# Tuning a minibinder for an AraC family regulator

The target is an AraC family transcriptional regulator from Enterobacterales.

Target sequence: MNTSASLVPGVFHFLQHGNVTSQDWQALCQAITTASLKLHWQPDTLGLTTAPVICEHTGNRLYQFDNTLMGLGMLGFNGERITHQAGDPFILYQRQTPYALIRCDTRGYPYHWLVMVVLLLANTQCPTTWTIESDIPVKQWRKVAHWLTHHCQLPVSPLC

Starting binder sequence: MDIERLSVEIVALDPDVKQAQVVMRHEGKIWTYFYSYLADDPEALTIPETIKDSLDLHERQLAR

Structure prediction before any mutation:
């Protein structure tokens, strides 16, 4: 059986240093919803031919651009299982033990674009909470950061 | 790389998703590794391989 886990960029690591306040968590989730809508309806502004299909963390149900990805201090999503576009669930926690190292291998599937969006917003709005690393080229991170700033009106700090 | 694995627990977050929770000591600190994966994913890496991959990347980040 072929494995694709190490052949395409799309592995994310993030170290969580602490908790996010309820106010900051709510603002972050609202920003993610805004960016998700832009990505869905206008993917060409990020240079994508087709909008990534986003599902809740199990990959079984389509994201409805509501609060269903977010509940009980957890934000979670994936790609679509039935079309073989689901990798590891991406899960972000409001509250976490210090020195929590979290790994998400998207296998380079289209939902990795939303992972990049979320991590850029999280880094900007919660600047001391996460340390983020990935095998994604810096150029791609800069492209998403530019898109968030100029097309979504969600200014972000670059990761590098 | 002096990593001491202190505990490993695999929990079901729901029927379709599992999460490995691994507590480790590395360079005098206690780290908790979280790896979520689809329960039926035939391409999921084993826990030792995913831990090693994550610690190699983490070490490169911290060494800067």
């Amino acid at each position: 059986m072929n494995t694709s886990a190490s052949l395409v960029p799309g592995v994310f690591h993030f170290l969580q240093h602490g908790n996010v306040t309820s106010q900051d968590w709510q603002a972050l989730c609202q920003a993610i919803t805004t960016a998700s809508l832009k990505l869905h309806w206008q993917p060409d502004t990020l240079g994508l031919t087709t909008a990534p299909v986003i599902c809740e963390h199990t990959g079984n149900r389509l994201y409805q651009f509501d609060n269903t990805l977010m509940g009980l201090g957890m934000l979670g999503f994936n790609g679509e299982r039935i079309t073989h576009q689901a990798g590891d669930p991406f899960i972000l926690y409001q509250r976490q033990t210090p020195y929590a190292l979290i790994r998400c291998d998207t296998r380079g599937y289209p939902y990795h674009w939303l992972v990049m969006v979320v991590l850029l917003l999280a880094n900007t709005q919660c600047p001391t909470t996460w340390t983020i690393e990935s095998d994604i080229p810096v150029k791609q991170w800069r492209k998403v950061a530019h898109w968030l700033t100029h097309h979504c009106q969600l200014p972000v700090s670059p990761l590098c | 790389m002096d990593i001491e694995r202190l505990s490993v627990e695999i929990v079901a977050l729901d029927p379709d998703v599992k999460q490995a929770q691994v507590v480790m000591r590395h360079e005098g600190k206690i780290w908790t590794y979280f790896y979520s994966y689809l329960a039926d994913d035939p391409e999921a890496l084993t826990i030792p391989e995913t831990i090693k991959d994550s610690l190699d990347l983490h070490e490169r980040q911290l060494a800067r």

All structures and outcomes here are computed predictions, plausible but not verified by experiment.

## Trial 1: H58L

H58L scored level with the starting design. On the binder's helix, H58 had no lasting contact with the target, and leucine only grazed the target's L101, apparently too little to matter. The change was not kept.

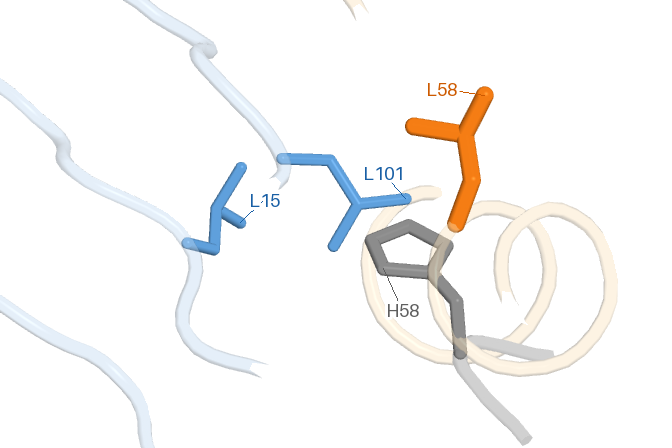
H58L beside target L15 and L101, with the old side chain in gray, the new one in orange and target residues in blue. Throughout, dashed lines are the polar contacts of just the one model drawn; only those that persist from model to model count as bonds in the text.

## Trial 2: S36V

S36V was predicted to diminish binding. S36, in the binder's third strand, had rested against the target's P89. With valine, the binder took a different pose, in which this residue just brushed the target's V8. The contacts did not reveal why it moved.

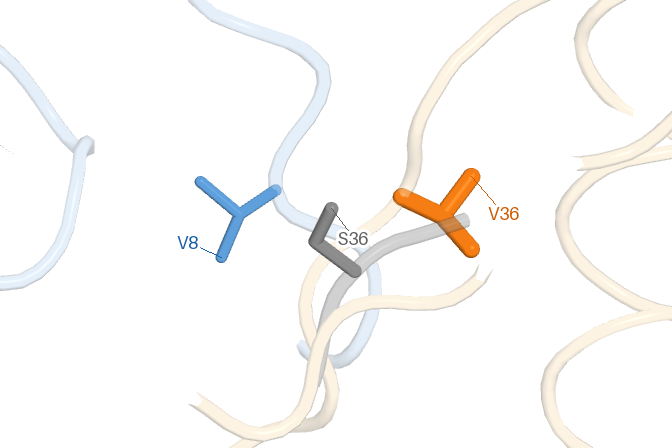
S36V near target V8, with the old binder laid onto the new pose.

## Trial 3: E43T

E43T brought a large predicted loss. The binder's loop residue E43 had formed a salt bridge with the target's R107, and the variant could not be placed reliably. Threonine is short and neutral, so losing that charge pair was a likely cause.

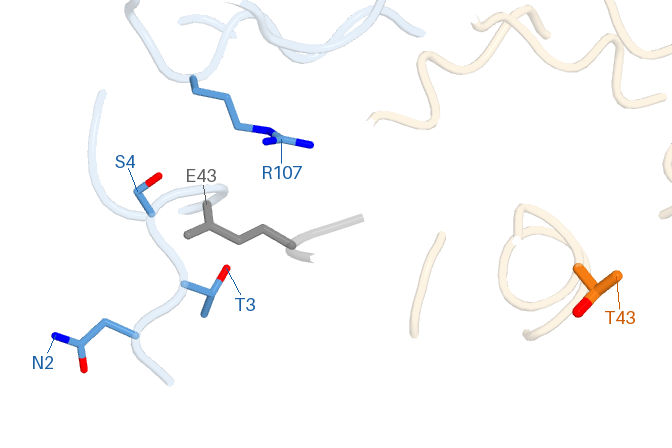
E43T laid onto the earlier pose, near target N2, T3, S4 and R107.

## Trial 4: D16E

With D16E, the design ranked far worse. From a binder loop, D16 had made a hydrogen bond to the target's N60 and a salt bridge to its R81. The variant had no dependable pose. Glutamate keeps the charge but adds a carbon, which suggests that reach mattered here.

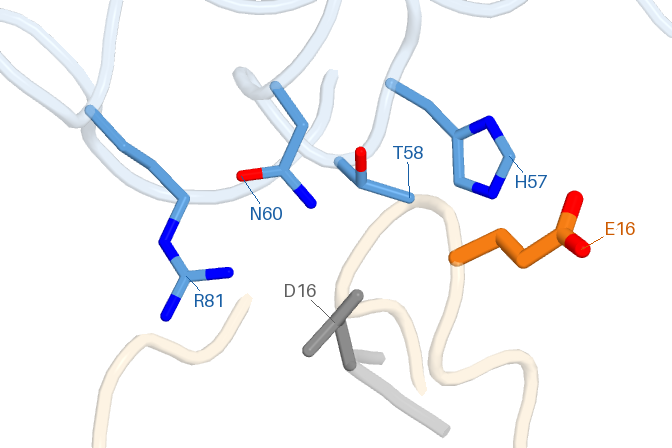
D16E laid onto the earlier pose, among target H57, T58, N60 and R81.

## Trial 5: L55F

L55F left predicted binding about the same. The binder's helix residue L55 had no regular partner, whereas phenylalanine reached the target's L101. Meanwhile, the salt bridge from binder D16 to target R81 disappeared, perhaps offsetting the new packing.

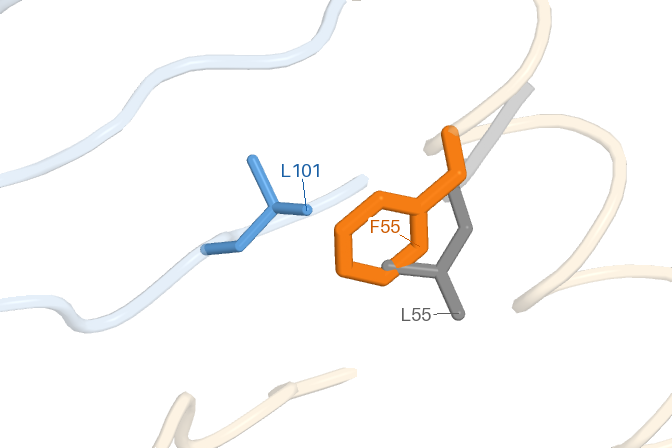
L55F beside target L101.

## Trial 6: L13F

L13F made a much poorer predicted binder. L13, in the binder's first strand, had only skimmed the target's I91, yet phenylalanine left the binding pose uncertain. The ring may have been too bulky, though so faint a contact could not explain the result.

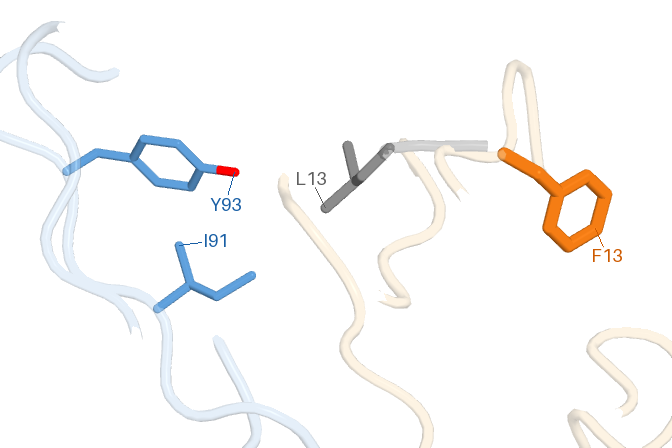
L13F laid onto the earlier pose, near target I91 and Y93.

## Trial 7: D14S

D14S ranked alongside the starting design. In the binder's first strand, a hydrogen bond to the target's H57 gave way to a faint touch on its T58. Binder Q19 also lost its hydrogen bond to target Y93, and binder S36 left target P89. These contacts seemed dispensable.

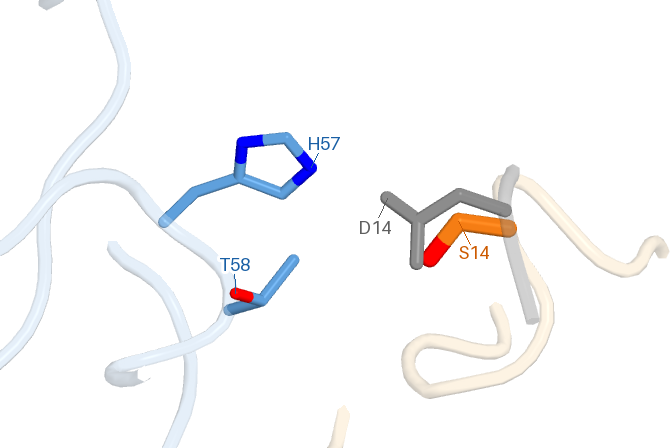
D14S beside target H57 and T58.

## Trial 8: Y37V

Y37V gave neither a predicted gain nor a loss. Both side chains, on the binder's third strand, lay at the fringe of the target's D88 and P89, so the ring probably contributed little. Elsewhere, binder Y35 gained packing against target R103, while binder Q19 lost its bond to target Y93.

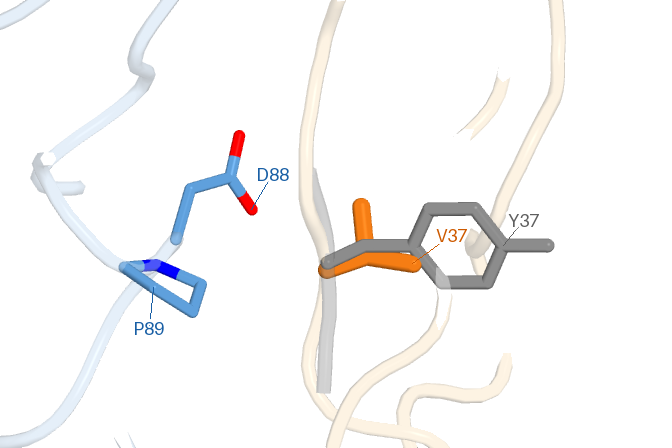
Y37V beside target D88 and P89.

## Trial 9: T32M

T32M scored below the starting design. T32 had helped pair the binder's third strand with a target strand, through backbone hydrogen bonds to Y99 and L101. Methionine leaned on the target's P98 and A100 but kept only the L101 bond.

Binder Y35 and L45 replaced Y33 against target R103, while binder Q19 and W31 lost contact with target Y93 and L15, respectively. The added packing may not have made up for the disturbed strand pairing.

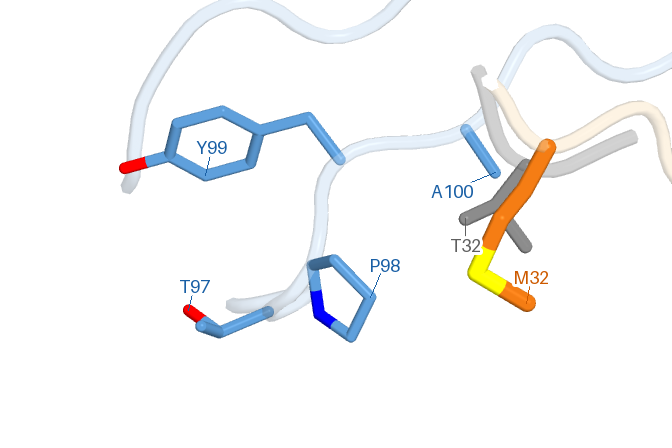
T32M along target T97, P98, Y99 and A100.

## Trial 10: D40P

D40P was a predicted loss. The binder's loop residue D40 had formed a salt bridge with the target's R81, which proline hardly reached. New packing of binder L62 against target T131 and E133 apparently could not compensate for the missing charge or a stiffer loop.

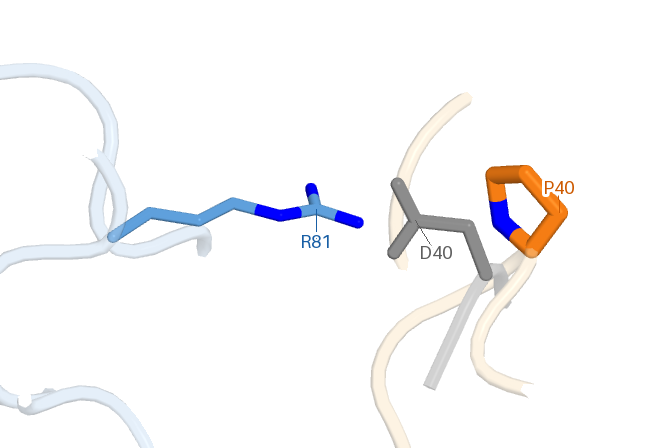
D40P beside target R81.

## Trial 11: D40W

D40W scored far below the starting design, which remained the best design so far. Tryptophan could not form the salt bridge to the target's R81, and no reliable pose emerged. Both replacements at this loop position removed the acid, and bulk may have made this one costlier.

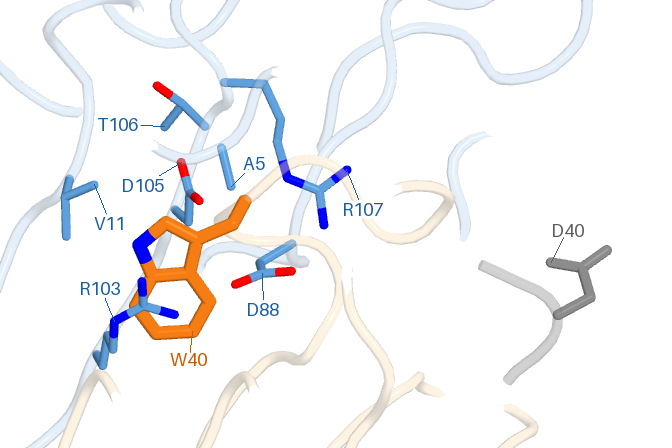
D40W laid onto the earlier pose, near target residues including D88, R103 and R107.

## Trial 12: F34L

F34L was predicted to boost binding and gave a new best design so far. In the binder's third strand, F34 had lain against the target's Q96, A100 and I102. Leucine kept the I102 contact and the backbone hydrogen bonds to target L101 and R103, while binder Y33 came away from R103. A smaller side chain may have let the paired strands sit more comfortably, but the contacts alone did not explain the gain.

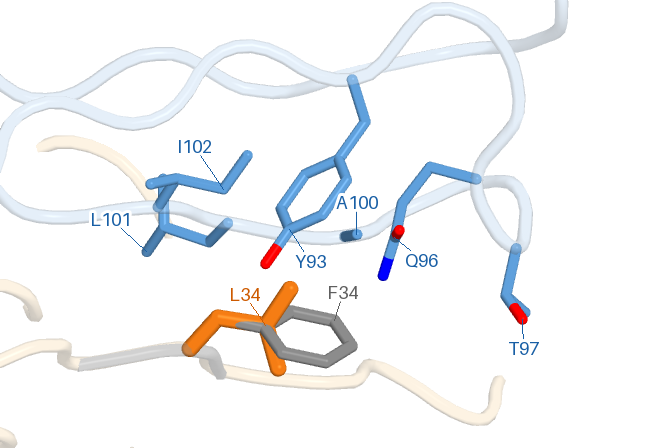
F34L among target residues including Q96, A100, L101 and I102.

## Trial 13: L57A

Added to F34L, L57A ranked better and was carried forward. On the binder's helix, leucine had touched the target's H13 and E133, and alanine retained only H13. Farther along, binder Q61 gained packing against target T131, and binder R64 formed a hydrogen bond to the backbone of target I132. Trimming the side chain plausibly let the end of the helix settle against the target.

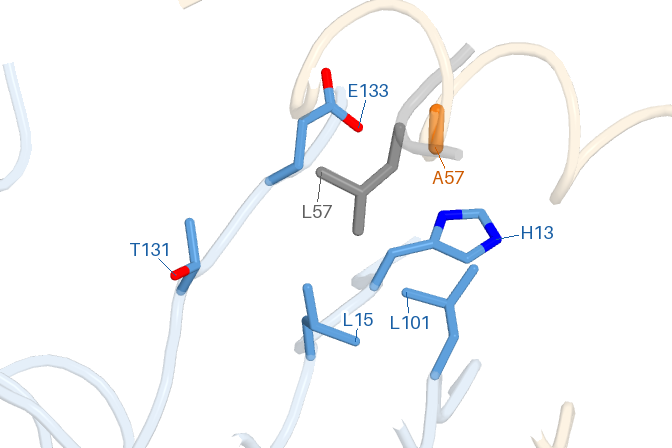
L57A near target H13, L15, L101, T131 and E133.

## Trial 14: Q61I

Q61I delivered a predicted gain and joined F34L and L57A. The binder's helix residue Q61 had rested on the target's T131 and hydrogen-bonded to its backbone. Isoleucine gave up that bond but nestled against target L15, T131 and E133. A branched hydrophobic group probably suited this patch, since even threonine and glutamate offer nonpolar carbons to pack against.

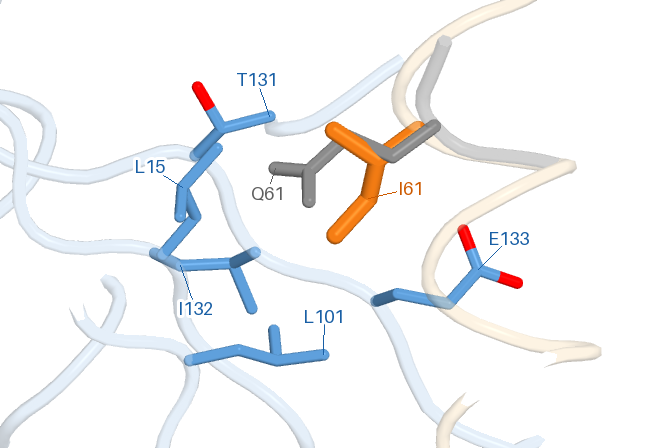
Q61I near target L15, L101, T131, I132 and E133.

## Trial 15: S36T

S36T scored about the same as the best design so far and was set aside. By now, the binder's third-strand S36 only grazed the target's D88, P89, I91 and R103. Threonine met P89 more fully, without benefit. Unlike the earlier valine, it retained a hydroxyl, which may explain why it was tolerated, although the surrounding design had also changed.

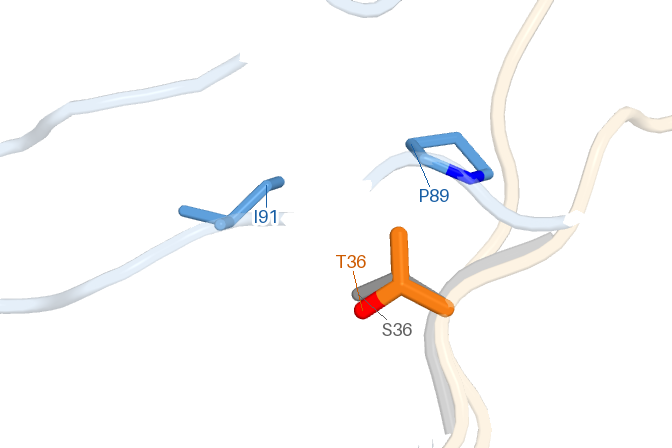
S36T beside target P89 and I91.

## Trial 16: W31Y

Predicted binding held steady with W31Y, which was not adopted. On the binder's third strand, both rings lay against the target's L15 and Y99, suggesting that the smaller aromatic was enough to cover this patch.

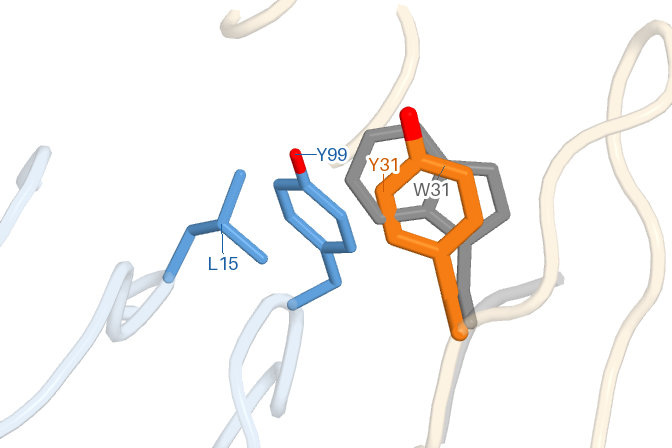
W31Y beside target L15 and Y99.

## Trial 17: L38E

L38E was predicted to diminish binding sharply. Leucine, on the binder's third strand, had sat against the target's T58 and P89. Glutamate instead formed a salt bridge with target R81.

Along the strand, binder W31 lost target L15 and Y99. Binder T32 traded its backbone bond with target Y99 for one with A100, and joined binder Q21 in packing against Y99. The new charge pair seemingly came at the price of hydrophobic packing and the original strand pairing.

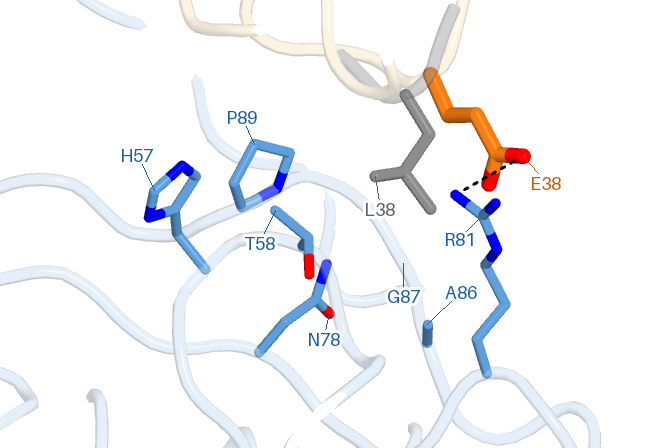
L38E among target residues including T58, R81 and P89.

## Trial 18: I30K

I30K ranked on a par with the best design so far and was left out. The binder's third-strand I30 had only brushed the target's Y99, and lysine found no stable partner, so there was probably little to lose.

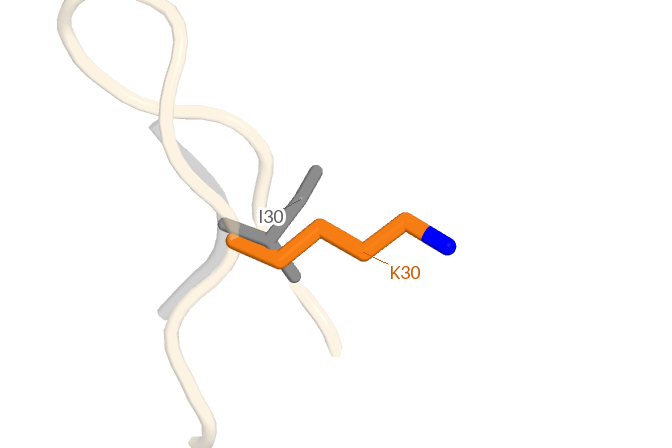
I30K, with no target residue close enough to be drawn.

## Trial 19: E59K

E59K made no appreciable difference to predicted binding and was not kept. Neither side chain at this position on the binder's helix held a contact with the target, which likely explains why reversing the charge was tolerated.

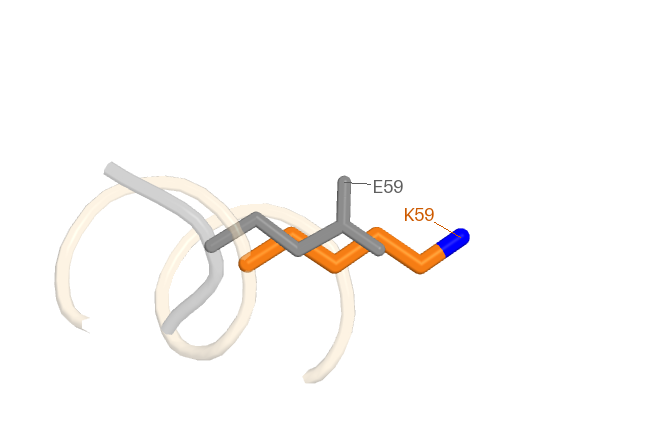
E59K, with no target residue near enough to show.

## The final design

The best design overall combined F34L, L57A and Q61I. It ranked far better than the start, and its interface was predicted with confidence.

Final binder sequence: MDIERLSVEIVALDPDVKQAQVVMRHEGKIWTYLYSYLADDPEALTIPETIKDSLDAHERILAR

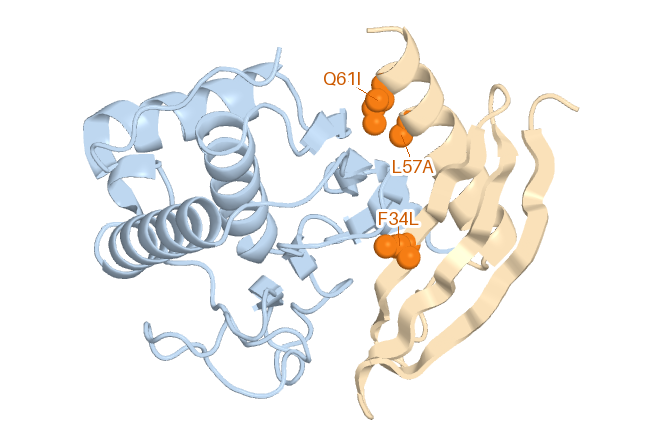
The final complex, with the target in pale blue, the binder in pale orange and the side chains changed by F34L, L57A and Q61I as orange spheres.

## What this target wants from a binder

The predictions favored a binder strand paired with the target's Y99, L101 and R103 through the backbone of binder positions 32 and 34. Threonine fared better than methionine at 32, and leucine better than phenylalanine at 34. On either side, tryptophan or tyrosine at binder position 31 covered target L15 and Y99, while the hydrophobic binder residues V17 and L38 met target T58 and P89.

In the binder's loops, the predictions favored acids: D40 facing target R81, E43 facing target R107, and the short D16 beside target N60. On the binder's helix, they preferred a small alanine at 57 against target H13, and a hydrophobic isoleucine at 61 against target L15, T131 and E133.

The binder changes to avoid, by these predictions, were removing the acid at 40 or 43, lengthening it at 16, and placing phenylalanine at 13, valine at 36 or glutamate at 38. Those tried at 14, 30, 37, 55, 58 and 59 made little difference. Overall, a good fit of strand and helix appeared to matter more to predicted binding than simply adding contacts.